# Shaping a minibinder against a Sphingomonas NTF2 family protein

A tryptophan presents its broad ring from a β-strand of our target, a nuclear transport factor 2 (NTF2) family protein from Sphingomonas. Aromatic, aliphatic and charged neighbours surround it, and the second and third helices of a 92-residue minibinder lie across them.

Target sequence: MKHNFFLMAAAPLLIAAAPGWKTQALASAAPYIDKANSDWERAIVSGNAAVLSAPYAANGVFIAPDGTAIHGNAGVKTMYARRPTGVKVLRATIHSDGRTAADPDDVYEWGSAQMTLLSKGKERLVVGRYLTVWHRSGKQWLITHNIAF

Starting binder: EEIIEEIIREMEEALAELIKFKRKLERRADDEEDRENKEKVETKIIILRVMIKVLENQNEDEDEFSDLLEVLLEAYKLIKEFIKFIREFLDD

In silico complex, binder last:
Amino acid sequence: MKHNFFLMAAAPLLIAAAPGWKTQALASAAPYIDKANSDWERAIVSGNAAVLSAPYAANGVFIAPDGTAIHGNAGVKTMYARRPTGVKVLRATIHSDGRTAADPDDVYEWGSAQMTLLSKGKERLVVGRYLTVWHRSGKQWLITHNIAF
Amino acid sequence: EEIIEEIIREMEEALAELIKFKRKLERRADDEEDRENKEKVETKIIILRVMIKVLENQNEDEDEFSDLLEVLLEAYKLIKEFIKFIREFLDD
């Protein structure tokens, strides 16, 4: 039996150092965000629509740079399944620049994405910025908004 | 701090204008273009509400704030261009 008052008395300092709701939300969301970003880099190259759409909530939305909104996990899957023929994604990279929480159930993540496209025998680099809104749904986090610029 | 509050006020004014445009497009509802523009207005309303919430909850002294603000201002510039377009569309 250890009754060391000094070790137990450190509890107030440990409580004062305990992570707040923002740190806890970010830590909870991070595995989902990181997996989705890593999956995107591979799946956009391979064209795997199921993997690309998997992080979206049923009522989530993708907003393309031209302002077109694609609604729902199912809509996003259909969009990726119908990508134009004759255009190939050779390489893709996400650079996550930061993330923050607005409340315990909403985390925002932003950064840039690069794709090397092959079309008509010609390579082209496409670079864009994004803001993704993640919402807690039970024990998981899902995309409610993915905004490309 | 004062600059961030001014940016939020500007975004709230833009949000109010988009809500007005949405109501005007709902009353019009005459063709496919009106429906498409209403959907685009609804999308911009969603984006602005997210942006305002993000800015209201941020610590200006954090390293990430400058990068976040830059992204939000780029998005906001595109929204302002859209507002100009919709205003002209509805004034016809």

Every structure and effect on binding here is computed, not measured. Each round changes the working design, meaning the best binder so far. Residues belong to the binder unless assigned to the target.

## Round 1: T43→L/L68→I

Q: T43 in helix 2 touches target I63, and L68 in helix 3 rests on target W110. With T43→L/L68→I, is binding tightened or loosened?

A: Greatly loosened, by the prediction. The variant has no reliable placement on the target, so its contacts cannot tell us which change is responsible. Both are dropped.

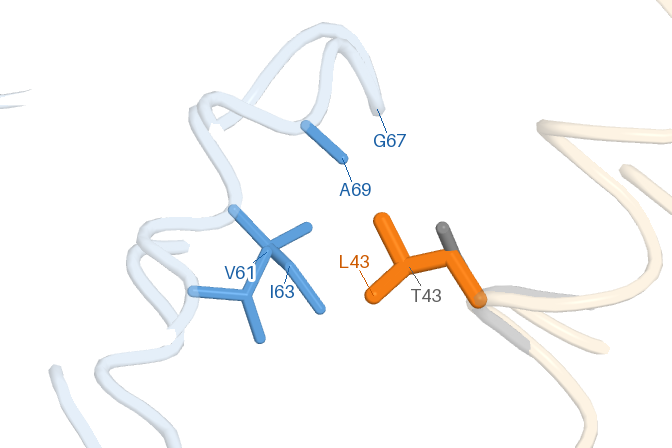
T43→L overlaid on the earlier pose near target V61, I63, G67 and A69, with the old side chain gray, the new one orange and target residues blue. Throughout, dashed lines are the polar contacts of just the one model drawn; the text goes by what most predictions agree on, which may be fewer bonds.

## Round 2: E74→Q

Q: E74 in helix 3 lies against target R129 and forms a salt bridge with it. Is the E74→Q variant a stronger binder than the working design, or a weaker one?

A: Neither; predicted binding is about equal. Neutral glutamine only grazes the arginine, which suggests that the bridge adds little. E74 stays.

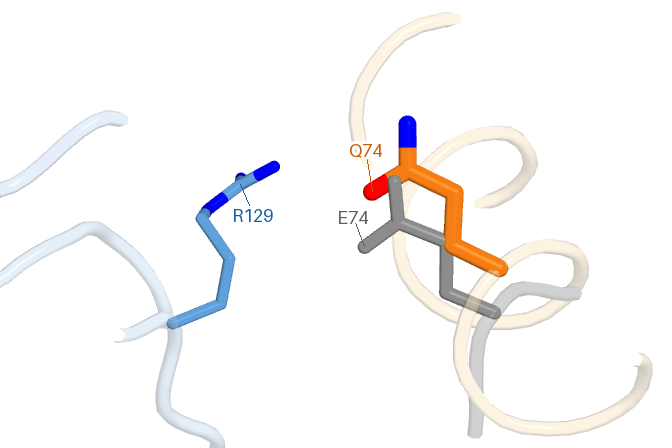
E74→Q beside target R129.

## Round 3: I46→V/L68→R

Q: I46 in helix 2 meets target H145, while L68 meets target W110. Is the I46→V/L68→R variant going to bind worse?

A: Yes, far worse in the model, with no dependable pose. Burying arginine's charge may be costly, but the shorter valine could also contribute. Neither is kept.

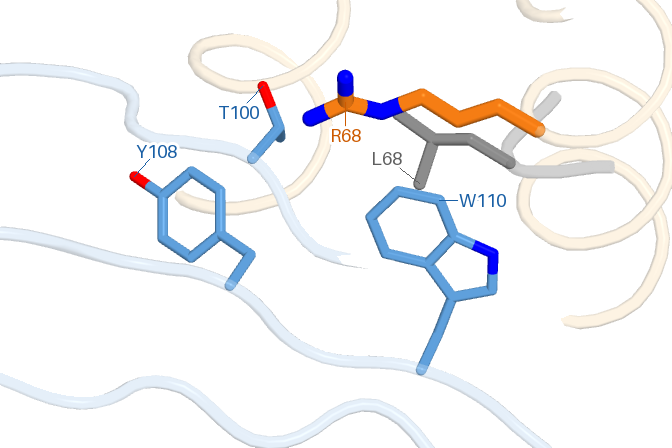
L68→R overlaid on the earlier pose, with target T100, Y108 and W110.

## Round 4: L68→I

Q: L68 leans on target W110. Does L68→I alone improve recognition?

A: No; predicted recognition is essentially unaffected, so L68 stays. Isoleucine touches target Y108 and W110, and D67 also reaches that tryptophan, while Q58 loses its hydrogen bond to target T100. This tolerance points to T43→L, alone or in combination, as the trouble in round 1.

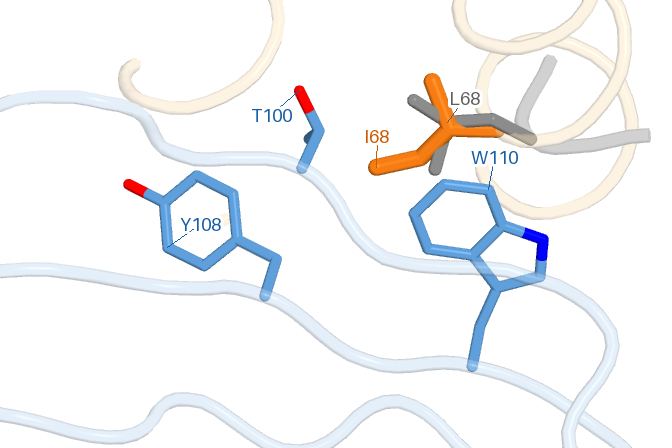
L68→I among target T100, Y108 and W110.

## Round 5: E70→I

Q: E70 in helix 3 also makes a salt bridge with target R129. Does E70→I tighten binding or loosen it?

A: Seemingly neither, as modelled. Isoleucine finds no lasting partner on the target, so this bridge looks dispensable too. E70 remains.

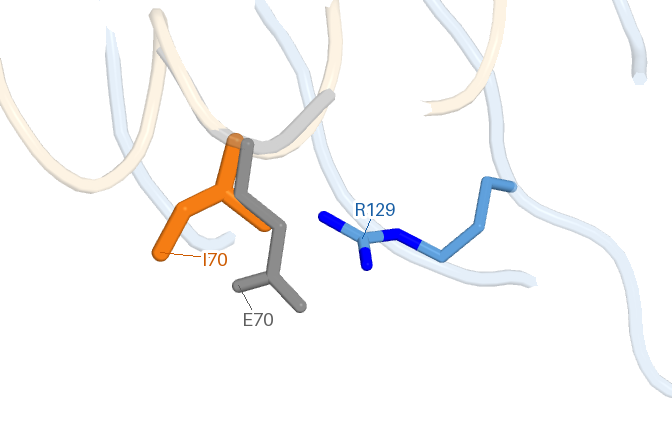
E70→I near target R129.

## Round 6: L68→T/E74→A

Q: L68 covers target W110, and E74 pairs with target R129. Which better describes L68→T/E74→A: a stronger binder or a weaker one?

A: A weaker predicted binder, without a trustworthy pose, and it is set aside. Since losing the charge at 74 is tolerated in round 2, the small, polar threonine is the likelier cause, though neither change is isolated.

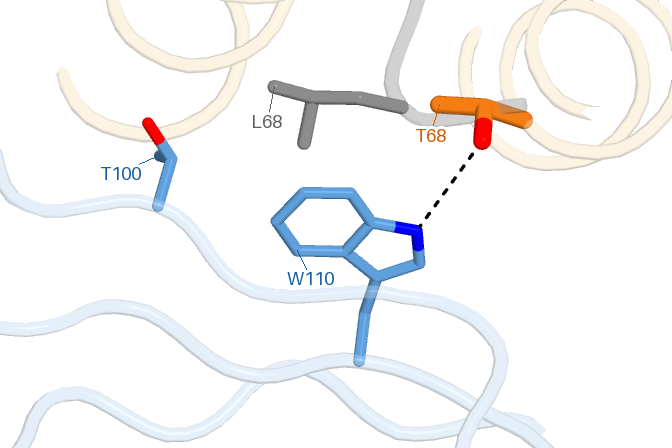
L68→T with target T100 and W110.

## Round 7: L68→Q

Q: L68 offers target W110 a purely hydrocarbon surface. Is L68→Q going to bind worse?

A: Yes, it is predicted to. Glutamine still touches the ring, and V50 and K53 gain contacts with target L131 and Y108 respectively. The likely cost is stripping water from a polar amide. Leucine stays.

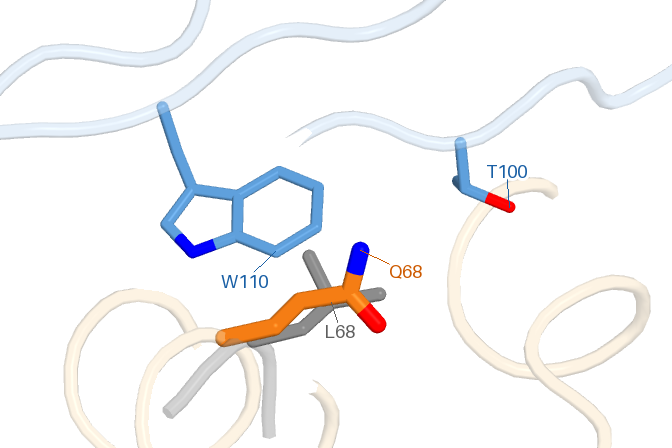
L68→Q beside target T100 and W110.

## Round 8: T43→Y

Q: T43 sits against target I63. Does T43→Y confer improved recognition?

A: No; computed recognition is much the same, and T43 is retained. Tyrosine instead reaches target V61, A69 and H71, hydrogen bonding to the histidine. It seems to trade one patch for another of similar value.

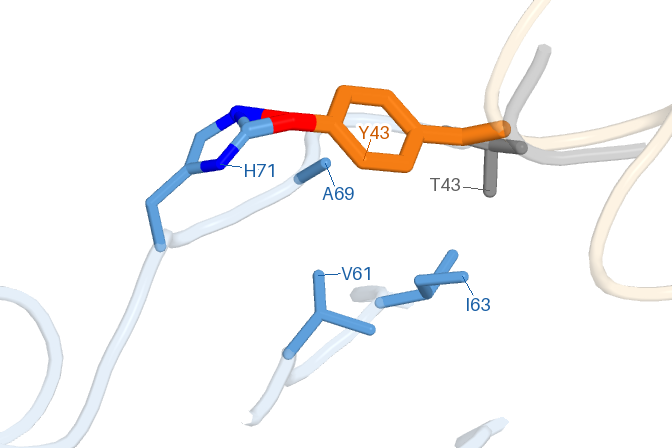
T43→Y with target V61, I63, A69 and H71.

## Round 9: E70→Y

Q: E70 pairs its charge with target R129. With E70→Y, is binding tightened or loosened?

A: Neither, by the look of the prediction. Aromatic rings can stack on arginine, but this one makes no steady target contact. As in round 5, position 70 appears to contribute little, and it stays unchanged.

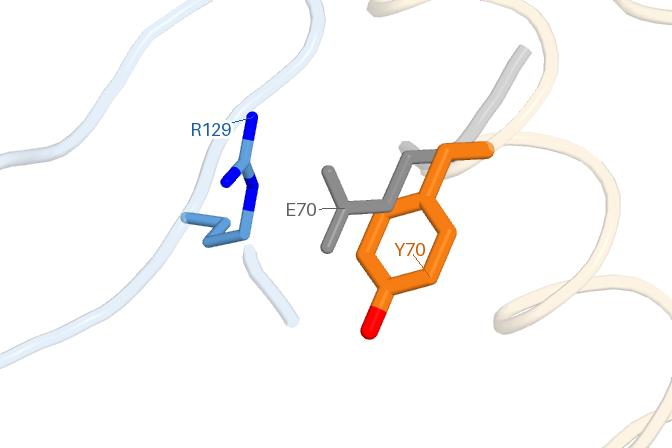
E70→Y near target R129.

## Round 10: V54→L

Q: V54 in helix 2 contacts target Y108. Does V54→L make a stronger binder or a weaker one?

A: A stronger one, as computed, and it becomes the working design. Leucine keeps that contact and extends to target L131, probably filling hydrophobic space that valine cannot reach. Elsewhere, E74 no longer nestles against target R129.

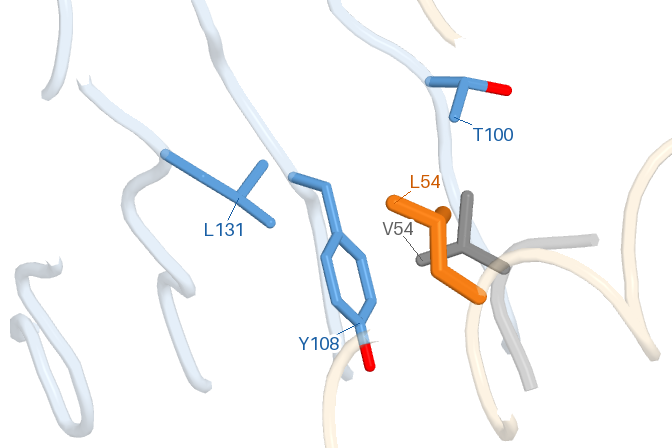
V54→L among target T100, Y108 and L131.

## Round 11: V50→T

Q: V50 in helix 2 now touches target Y108, H145 and I147. Is V50→T going to bind worse?

A: Yes, predicted binding worsens, so V50 stays. Of those partners, threonine keeps only the tyrosine. It nearly matches valine in shape, so the likely problem is a hydroxyl where the surface favors a methyl.

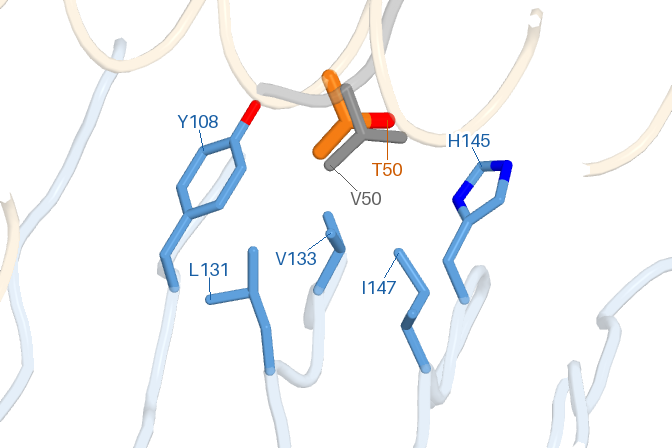
V50→T with target Y108, L131, V133, H145 and I147.

## Round 12: E62→D/E64→V

Q: E62, in a loop, forms a salt bridge with target K22, and E64 in helix 3 lies on target W110. Does E62→D/E64→V improve recognition?

A: Yes, modelled recognition improves, and both changes carry forward. Each new residue keeps the old partner, although Q58 loses its packing against target T100. Valine plausibly suits the ring better than a charged glutamate, but the shorter aspartate may share the credit.

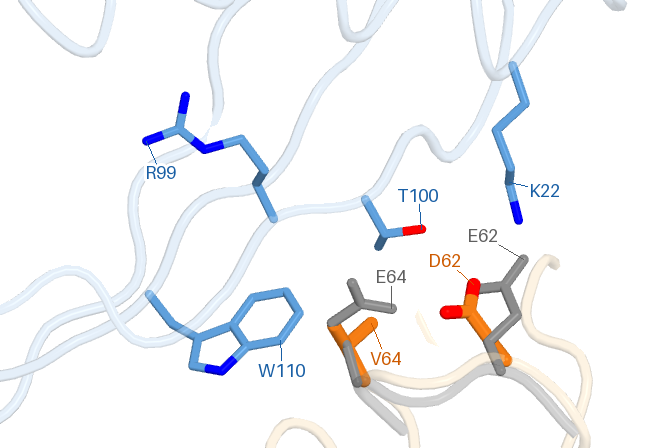
E62→D/E64→V with target K22, R99, T100 and W110.

## Round 13: I47→Y/E74→Y

Q: I47 in helix 2 touches target I63 and I147, while E74 bridges to target R129 and meets target F149. Does I47→Y/E74→Y tighten binding or loosen it?

A: Seemingly neither, in the model, so neither is adopted. Y47 exchanges target I63 for target F149. Y74 keeps its neighbours without the salt bridge, which E70 takes up. Gains and losses may cancel.

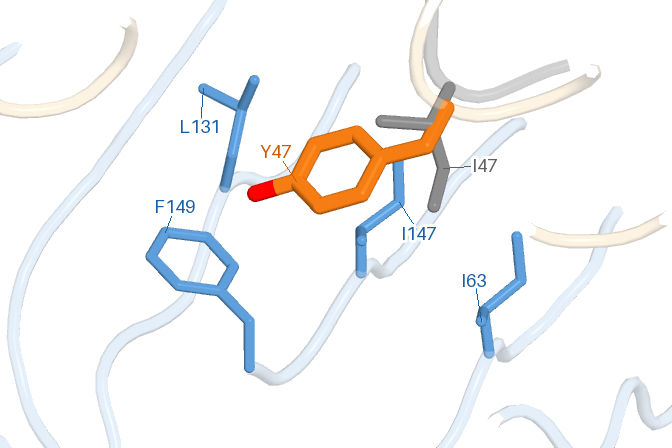
I47→Y among target I63, L131, I147 and F149.

## Round 14: L72→E

Q: L72 in helix 3 only brushes target L131. Is the L72→E variant a stronger binder or a weaker one?

A: A weaker one, by prediction, and L72 stays. Glutamate has no stable target contact, while D62 gains a hydrogen bond to target T100. These contacts hardly explain the loss; perhaps leucine helps hold the binder's own helices together.

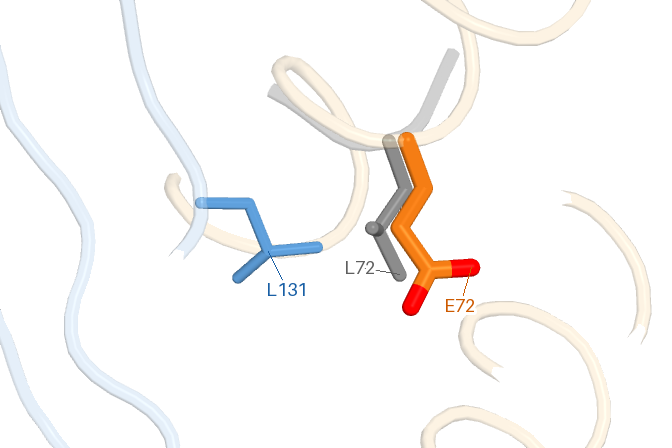
L72→E near target L131.

## Round 15: L54→F/D67→S

Q: L54 rests on target Y108 and L131, and D67 in helix 3 skims target D97 and W110. Is L54→F/D67→S going to bind worse?

A: No, it is expected to bind about equally. Phenylalanine adds target V133, and serine touches and hydrogen bonds to target W110. Extra contacts evidently need not bring a gain, and the working design stands.

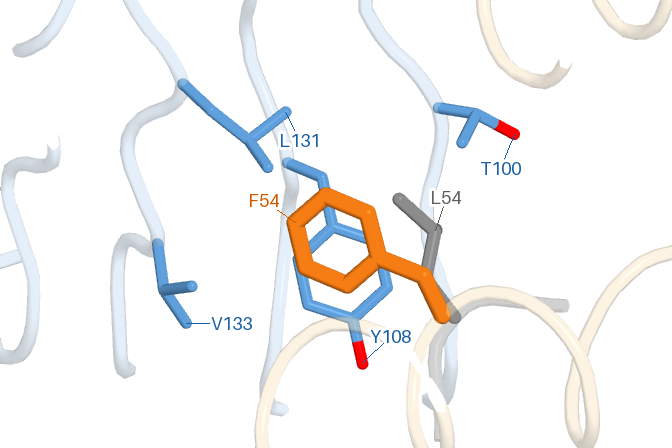
L54→F with target T100, Y108, L131 and V133.

## Round 16: A75→L

Q: A75 in helix 3 sets its methyl against target F149. Does A75→L confer improved recognition?

A: Yes, predicted recognition improves, and L75 joins the working design. It spans target I147 and F149, while I46 loses touch with target I63 and V50 with target I147. Fuller coverage of this hydrophobic patch probably outweighs those losses.

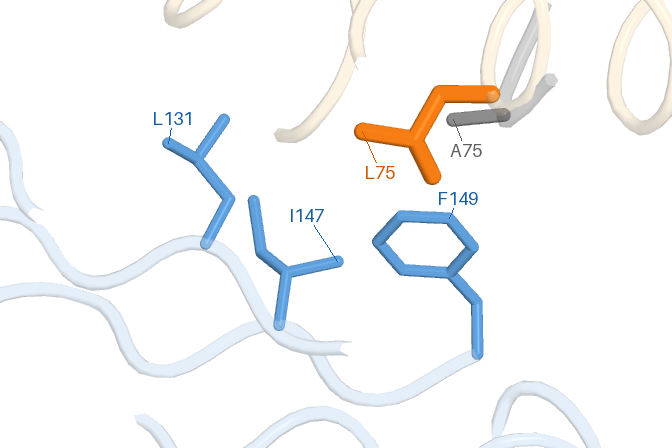
A75→L beside target L131, I147 and F149.

## Round 17: K40→L

Q: K40 in helix 2 scarcely reaches target D66. With K40→L, is binding tightened or loosened?

A: Apparently neither, as computed. Leucine settles against target G67, but a glycine presumably offers little surface to bury. K40 remains.

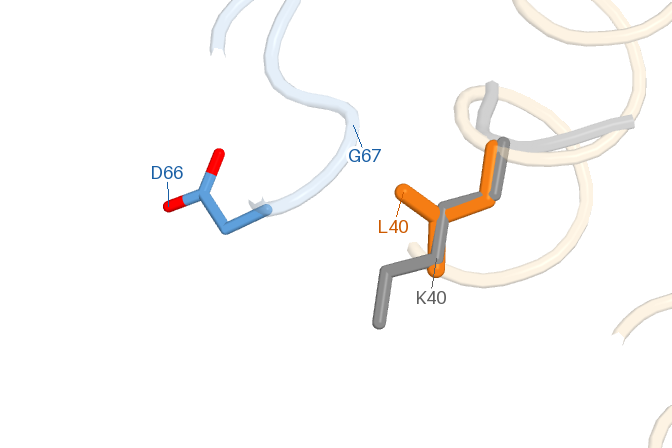
K40→L near target D66 and G67.

## Round 18: V64→A

Q: V64 sits on target W110. Which better describes V64→A: a stronger binder or a weaker one?

A: A weaker predicted binder, so V64 stays. Alanine still meets the ring but probably covers less of it, and T43 loses a contact with target G67.

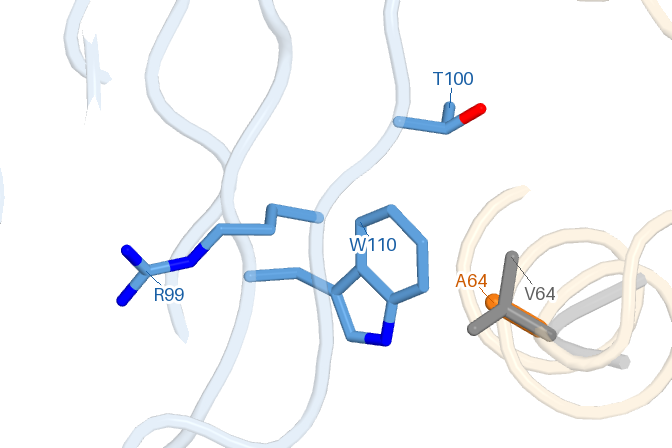
V64→A with target R99, T100 and W110.

## What this target wants

The best design carries V54→L/E62→D/E64→V/A75→L. It is predicted to bind far better than the start, with a confidently modelled interface.

Final binder: EEIIEEIIREMEEALAELIKFKRKLERRADDEEDRENKEKVETKIIILRVMIKLLENQNEDDDVFSDLLEVLLELYKLIKEFIKFIREFLDD

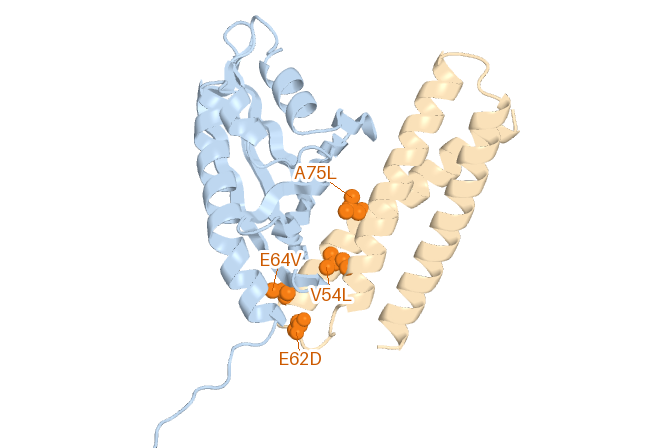
The final complex, with the target pale blue, the binder pale orange and side chains that differ from the start as orange spheres.

The predictions favor aliphatic side chains large enough to cover the target's hydrophobic strands. In helix 2, that means valine at 50 and leucine at 54 over target Y108. In helix 3, it means valine at 64 and leucine or isoleucine at 68 on target W110, plus leucine at 75 on target I147 and F149. I47, V71 and L78 complete this face. Aromatics at 47 and 54, tried only alongside other changes, bring no clear gain.

Around that face, the model keeps K53 paired with target D103 and D106, D62 paired with target K22, and hydrogen bonds from Q58 to target T100 and from T43 to the backbone of target G67. Either salt bridge to target R129 appears individually expendable.

The predictions argue against polar side chains at 50 and 68, glutamate at 72 and shrinking 64 to alanine. At 43 they accept threonine or tyrosine, while leucine remains suspect.